The binder, a nanobody, covers a patch of helix and adjoining loop on a bacterial response regulator receiver domain-containing protein, where acidic side chains lie among nonpolar ones. Every structure and outcome described here is computed, not measured.

Target sequence: MTQLKRILHIDDDDDIREIVGIALRDVGGFELAQGSAGKDAAGIARDFRPDLVILDMMMPHMDGRATLEALRAEPGLEDVPAIFMTAKTGGEIDGVAADSGAIAVITKPFDVMTLCDEVQDAWSRCGEARRAG

Starting binder: QVQLQESGGGLVQPGGSLRLSCAASGDISRFLLSGWYRQSPGKQRELVATILRSGTENHVYSVKGRFTISRENAKNAWYLQMNSLKPEDTGVYYCHALRSRREQSWGQGTQVTVSS

Computed backbone of the complex, before any changes:
């Protein structure tokens, strides 16, 4: 894996999308595309070609897991790394990444100034694992 | 280079209130975000609250409902109203701003002590 550049973020919460925009585009310097619903994700990804997707776990009609499944059905995105965001805390998040195939889970609320570091760290760990395997 | 100065810290009993102020040396109307962090004894500095240029607020879970962030562009200042204070809220509070892409500023900190 090379440099993380393009991130797709899907979350139905307007405020969360605004905060993530500051955190990843302005603080982190990433290219960022955003959508408000899981049903729109595949269409956006087709044109944007993300290196990484960040998905809200709980969205109306099409949750984060279903959204990831739809994204990975797109040609060229079969193995796209994913991070889930959730408001859940404690032990319930321990199994989420393992069950869903995501590389990390981020709890809300998050620190707008350090989110980019969390995302970069998850990306780097994924790249190291692929190189070793 | 924007300079930030906190005021309003002090000693207060549990259940009491304090209002912190952050004064900026320049125009804050275009800041991407303004906020407050705190550092409790023996812990790392953590986010307390932010307010974006749009007015969107983000508070950490432990202070939601008790603290309110606000901003007065005309005074180049923002505030943290702290109600129902608990001993766990004790720490040094820092104001923070992201003026533009990758240009951030921090205050020197003000002590808040909540003593039972």
């Amino acid at each position: 894996m090379t440099q993380l550049k393009r991130i797709l973020h899907i979350d139905d919460d307007d405020d969360i999308r605004e905060i993530v925009g500051i955190a990843l585009r302005d603080v982190g310097g990433f290219e960022l595309a955003q959508g408000s619903a899981g049903k729109d994700a595949a269409g956006i990804a087709r044109d944007f070609r993300p290196d990484l997707v960040i998905l809200d776990m709980m969205m109306p009609h099409m949750d984060g897991r279903a959204t990831l499944e739809a994204l990975r059905a797109e040609p060229g995105l079969e193995d796209v790394p994913a991070i889930f965001m959730t408001a859940k805390t404690g032990g319930e998040i321990d199994g989420v990444a393992a069950d869903s195939g995501a590389i990390a889970v981020i709890t809300k609320p998050f620190d707008v100034m350090t989110l980019c570091d969390e995302v970069q760290d998850a990306w780097s760990r994924c790249g190291e694992a692929r190189r070793a395997g | 280079q924007v300079q930030l100065q906190e005021s309003g810290g002090g000693l207060v009993q549990p259940g009491g209130s304090l209002r912190l102020s952050c004064a900026a040396s320049g125009d804050i109307s275009r800041f991407l975000l303004s906020g407050w962090y705190r550092q409790s004894p023996g812990k790392q500095r953590e986010l307390v609250a932010t307010i974006l240029r749009s007015g969107t607020e983000n508070h950490v879970y432990s202070v939601k409902g008790r603290f309110t962030i606000s901003r007065e562009n005309a005074k180049n200042a923002w505030y943290l109203q702290m109600n129902s204070l608990k001993p766990e809220d004790t720490g040094v509070y820092y104001c923070h701003a992201l003026r533009s892409r990758r240009e951030q500023s921090w205050g020197q900190g003000t002590q808040v002590t909540v003593s039972s």

At the start, the binder's CDR2 loop lies against target Asp15, Glu18, Ile19, Ile22 and Phe110. CDR1 and CDR3 reach target Asp26, Val112 and Met113, and the framework meets target Asp111. Each step mutates the best design so far, called the parent, and is compared with it. Residues are numbered sequentially along each chain, not by an antibody scheme.

Q: Is p.Asn58Asp + p.Arg102Phe harmful or helpful?

A: Neither, by prediction, so the parent stays. In CDR2, Asp58 still rests on target Ile19 but loses the hydrogen bond that Asn58 makes to the backbone of target Phe110. In CDR3, Arg102 only grazes target Asp26, Val27 and Gly28, and Phe102 makes no lasting contact. The backbone bond seems dispensable, at least in this pair.

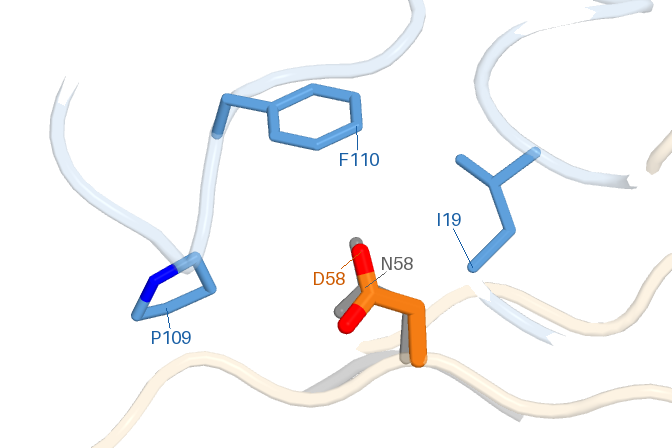
Binder p.Asn58Asp near target Ile19, Pro109 and Phe110, with the old side chain gray, the new one orange and target residues blue. Here and below, any dashes link polar atoms that lie close in one sampled model; the description keeps to bonds found in a majority of the models.

Q: What happens to affinity when p.Ser54Asn is introduced?

A: Predicted affinity falls sharply, and the mutation is dropped. Ser54 in CDR2 hydrogen-bonds to target Glu18, which Asn54 merely brushes. Binder Thr56 also loses its bond to Glu18 and its contact with target Ile19. The longer amide probably cannot fit where a small hydroxyl meets the carboxylate.

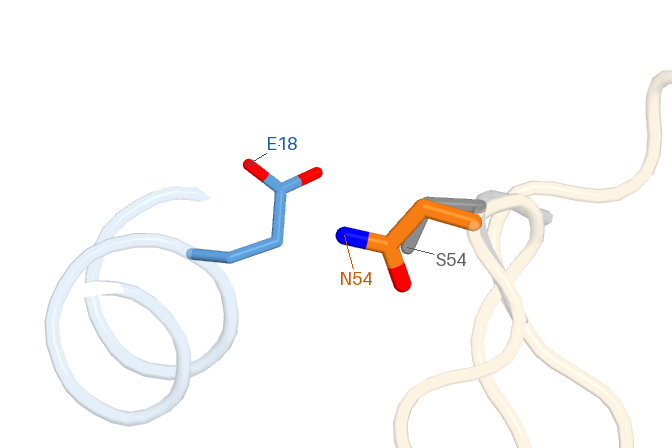
Binder p.Ser54Asn beside target Glu18.

Q: Does p.Leu52Phe + p.Leu98Ile disrupt association with the target?

A: No, modelled association is about the same, and the parent is kept. The binder does shift. In CDR2, position 52 leaves target Glu18, Ile19 and Ile22 for Asp15 and Ile16, while in CDR3, position 98 moves from target Met113 to Val112. Binder Ser54 loses its hydrogen bond, but new contacts through binder Leu32, Leu33 and Leu47 may compensate.

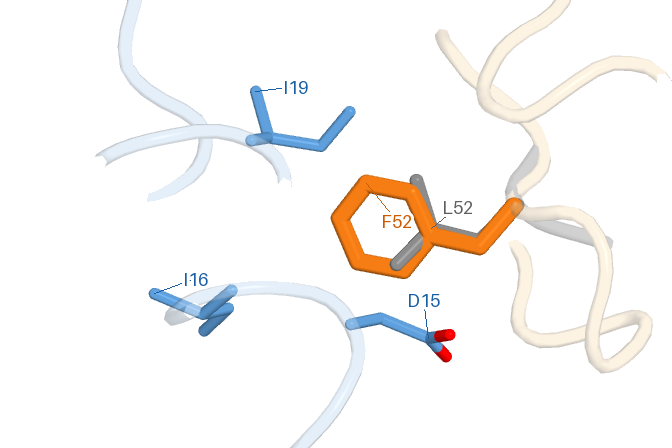
Binder p.Leu52Phe near target Asp15, Ile16 and Ile19, with the parent laid onto the new pose.

Q: Is p.Thr56Pro harmful or helpful?

A: Harmful, the prediction says, so it is discarded. Thr56 in CDR2 touches target Asp15 and Ile19 and hydrogen-bonds to Glu18, whereas Pro56 keeps only the Asp15 contact. Proline's ring constrains the backbone and may leave this position unable to reach across the helix.

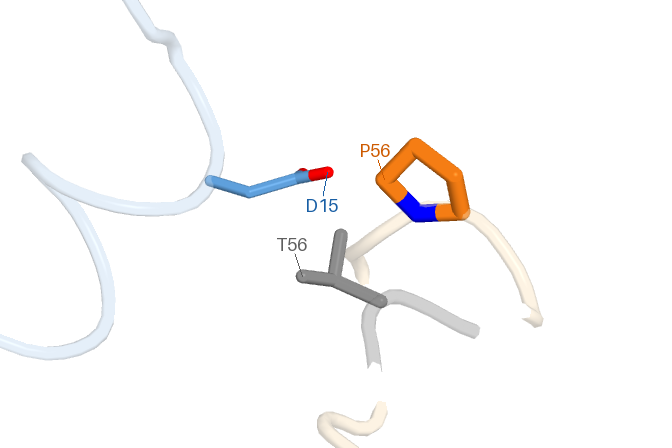
Binder p.Thr56Pro beside target Asp15, with the parent laid onto the new pose.

Q: What does p.Glu57Ile do to affinity?

A: Computed affinity holds steady, and the parent stays. Neither side chain at this CDR2 position makes sustained contact with the target, which probably explains why trading a charge for a hydrocarbon matters so little.

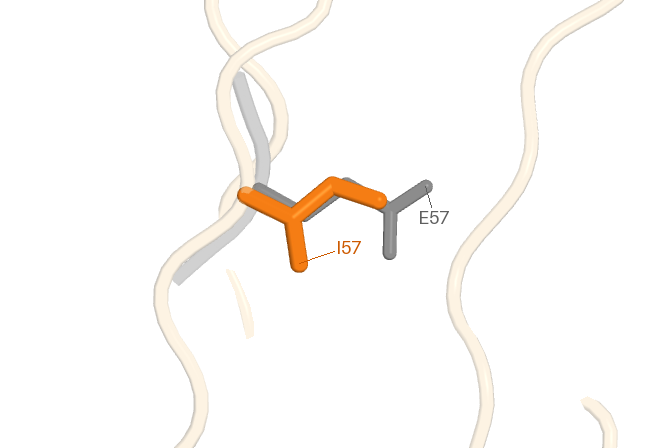
Binder p.Glu57Ile, with no target residue close enough to draw.

Q: Does p.Leu98Ile on its own disrupt association?

A: Yes, predicted association weakens, so Leu98 is retained. Leucine sits against target Met113, while isoleucine only skims Ile22, Val27 and Met113. Binder Thr56 also loses contact with target Ile19. Branching closer to the backbone seems to fit poorly here, although the earlier pairing with Phe52 tolerates it in a different pose.

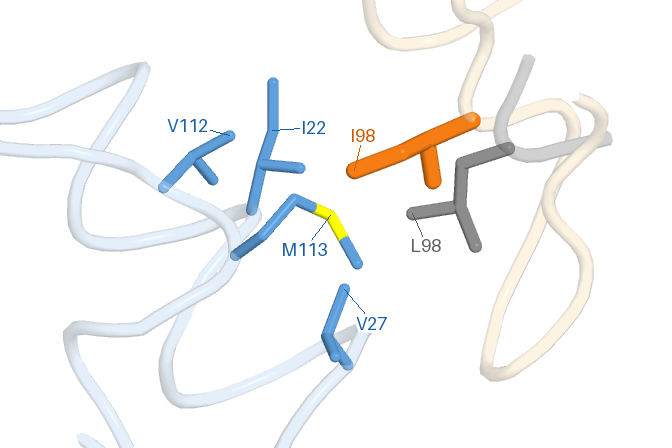
Binder p.Leu98Ile among target Ile22, Val27, Val112 and Met113.

Q: Is p.Ser54Tyr + p.Arg102Lys harmful or helpful?

A: Very harmful, by prediction, and neither mutation is kept. The binder can no longer be placed reliably on the target, so there are no new contacts to interpret. A bulky ring replacing the serine beside target Glu18 is a plausible cause, but this step does not separate it from the lysine.

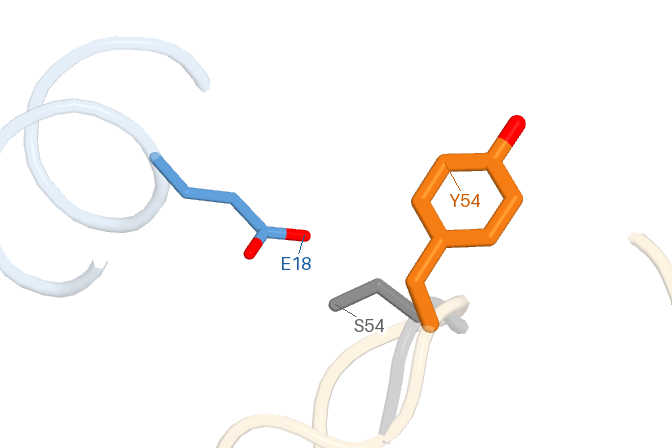
Binder p.Ser54Tyr with target Glu18.

Q: What happens to affinity with p.Thr56Arg + p.Leu98Trp?

A: Modelled affinity falls, and the parent stays. Binder Arg56 trades threonine's contacts for a salt bridge with target Asp13, but comes near the like charge of target Lys108. Binder Trp98 lies on target Ile22 and Val112 instead of Met113. The pose shifts, moving CDR1 from target Asp26 and Val112 toward Glu18 and Ile19. Together, these large side chains may be too bulky for the original fit.

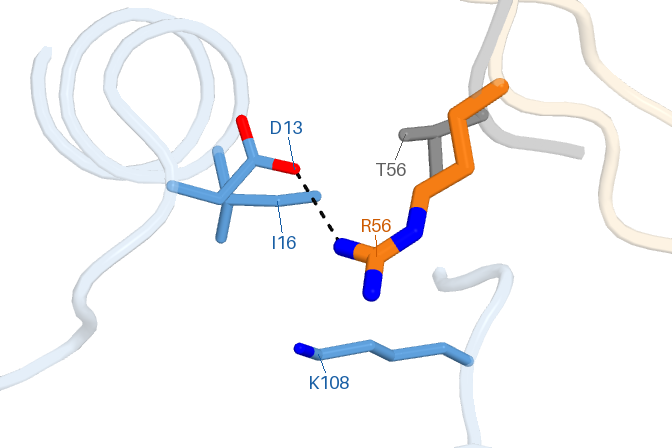
Binder p.Thr56Arg near target Asp13, Ile16 and Lys108, with the parent laid onto the new pose.

Q: Does p.Leu52Thr + p.Thr56Val disrupt association?

A: No, association is predicted to improve, and this design becomes the parent. Binder Thr52 gives up leucine's contact with target Ile19, stays against Glu18 and Ile22, and adds a hydrogen bond to Glu18. Binder Val56 loses its hydroxyl but nestles against target Asp15, Glu18 and Ile19. In effect, the hydrogen bond moves from position 56 to 52. That may match polar and nonpolar surfaces better, though neither mutation can take the credit alone.

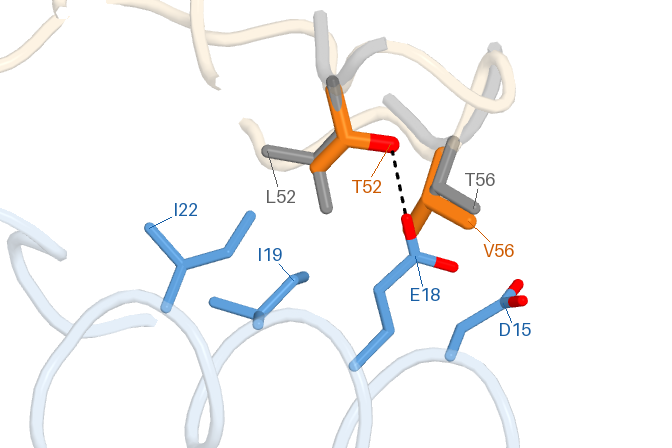
Binder p.Leu52Thr + p.Thr56Val against target Asp15, Glu18, Ile19 and Ile22.

Q: Is p.Leu32Phe + p.Arg101Lys harmful or helpful?

A: Strongly harmful in the prediction, so both are dropped. Position 32 in CDR1 and position 101 in CDR3 touch target Asp26 before and after, and lysine preserves the positive charge. The contacts do not explain this loss.

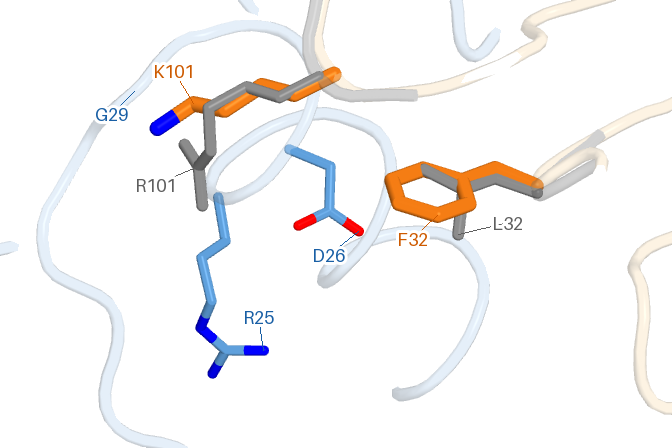
Binder p.Leu32Phe + p.Arg101Lys near target Arg25, Asp26 and Gly29.

Q: How does affinity respond to p.Leu32Val + p.Leu98Met?

A: Expected affinity falls, and the parent is unchanged. Binder Met98 settles on target Val27 and Met113, which Leu98 only grazes in this parent, and binder Arg101 also reaches Val27. However, the binder's shorter Val32 loses target Asp26 and scarcely reaches Ile22. That loss may outweigh the gains, but the methionine could carry a cost too.

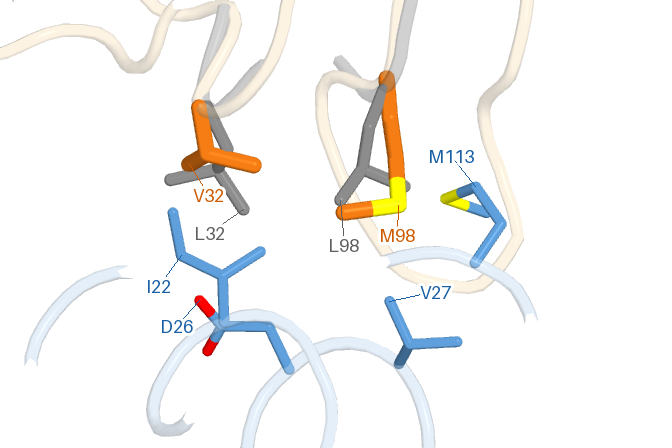
Binder p.Leu32Val + p.Leu98Met near target Ile22, Asp26, Val27 and Met113.

Q: Does p.Thr52Ile + p.Leu98Met disrupt association?

A: Yes, computed association suffers badly, and the pair is discarded. Binder Ile52 covers target Glu18, Ile19 and Ile22 but has no hydroxyl to bond with Glu18. Binder Met98 meets target Val27, and binder Arg101 loses target Asp26. Covering a carboxylate while removing one of its partners is a likely penalty, though it is not isolated here.

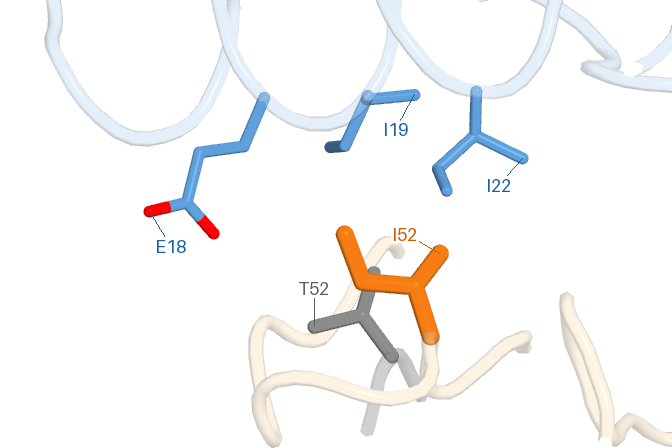
Binder p.Thr52Ile against target Glu18, Ile19 and Ile22.

Q: Is p.Asn58Met harmful or helpful?

A: Helpful, by prediction, and it joins the parent. Binder Met58 gives up the hydrogen bond to the target backbone and lies along target Ile19, Pro109 and Phe110, while binder Leu33 gains contact with target Ile22. Aspartate also loses that bond but adds no packing, so the gain probably comes from a flexible nonpolar chain covering a nonpolar patch.

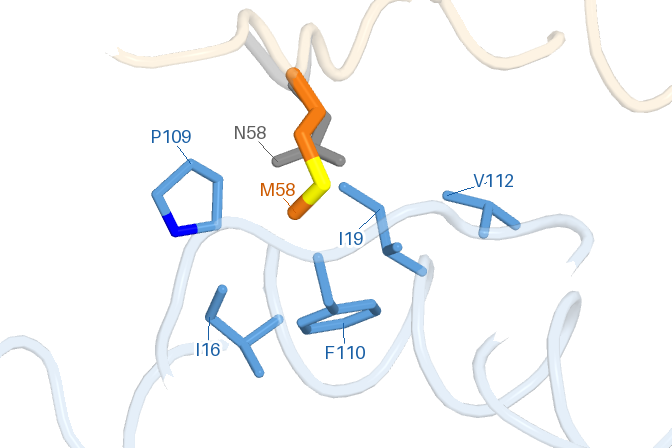
Binder p.Asn58Met among target Ile16, Ile19, Pro109, Phe110 and Val112.

Q: What happens to affinity when p.Thr52Val + p.Arg101Ser is introduced?

A: Predicted affinity falls steeply, so the parent stays. Binder Val52, close to threonine in shape, keeps target Ile22 but loses the hydrogen bond to target Glu18, and binder Val56 loses its Glu18 contact too. Binder Ser101 still touches target Asp26 but offers no opposite charge. The missing hydroxyl, the missing charge or both could be responsible.

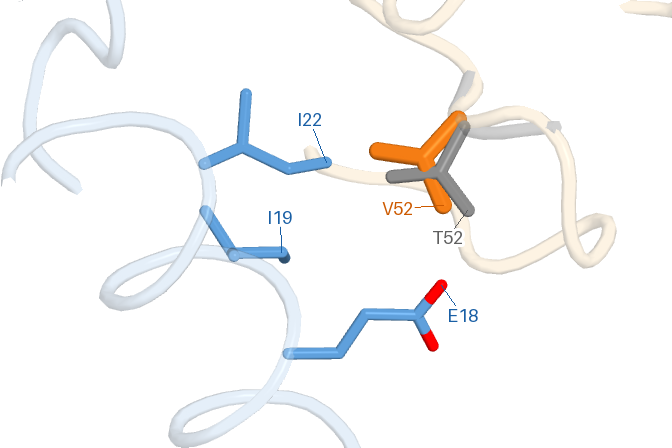
Binder p.Thr52Val near target Glu18, Ile19 and Ile22.

Q: Does p.Leu33Phe + p.His59Tyr disrupt association?

A: No, modelled association strengthens, and both mutations are kept. In CDR1, Phe33 retains leucine's contacts with target Ile22 and Val112 and extends to Ile19 and Met113. Binder Leu32 gains target Ile22, and binder Thr50 gains target Val112. In CDR2, Tyr59 only brushes target Pro109, as histidine does. The ring spanning the target's helix and loop is the likelier contributor, though it is not tested alone.

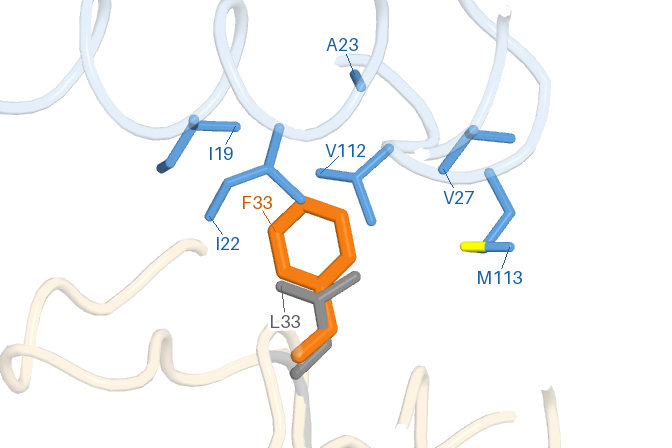
Binder p.Leu33Phe among target Ile19, Ile22, Ala23, Val27, Val112 and Met113.

The best design overall carries p.Leu33Phe + p.Leu52Thr + p.Thr56Val + p.Asn58Met + p.His59Tyr. It is predicted to be far better than the starting binder, and its interface is modelled with confidence.

Final binder: QVQLQESGGGLVQPGGSLRLSCAASGDISRFLFSGWYRQSPGKQRELVATITRSGVEMYVYSVKGRFTISRENAKNAWYLQMNSLKPEDTGVYYCHALRSRREQSWGQGTQVTVSS

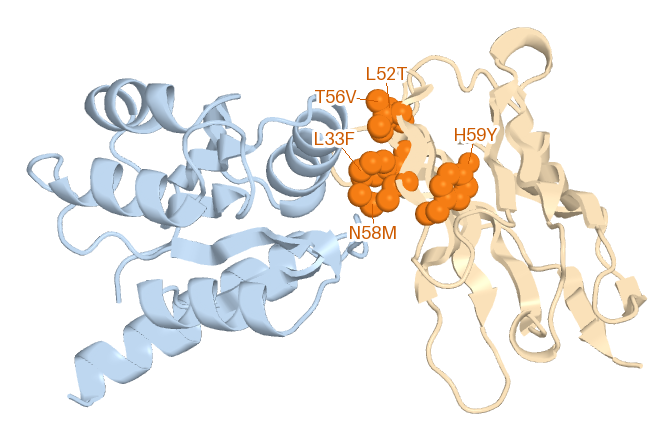
The whole final complex, with the target pale blue, the binder pale orange and side chains that differ from the start as orange spheres.

Against this target, the predictions favor nonpolar coverage of the surface running from Ile19 and Ile22 to Pro109, Phe110, Val112 and Met113. The binder supplies it with an aromatic Phe33, a flexible Met58, a compact Val56 and the original Leu98. They also favor small hydroxyl side chains, binder Thr52 and Ser54, bonded to target Glu18. At the edges, binder Leu32 and Arg101 meet target Asp26, whose backbone bonds to that of binder Arg102, while framework Tyr37 and Leu47, never varied, hold target Asp111.

The single mutations argue against enlarging binder Ser54, placing proline at 56 or using isoleucine at 98. Less directly, the paired steps argue against removing the hydroxyl of binder Thr52, replacing Leu32 or Arg101, or putting large residues at both 56 and 98. The favored binder adds packing where the target is nonpolar while keeping polar partners beside its acidic side chains.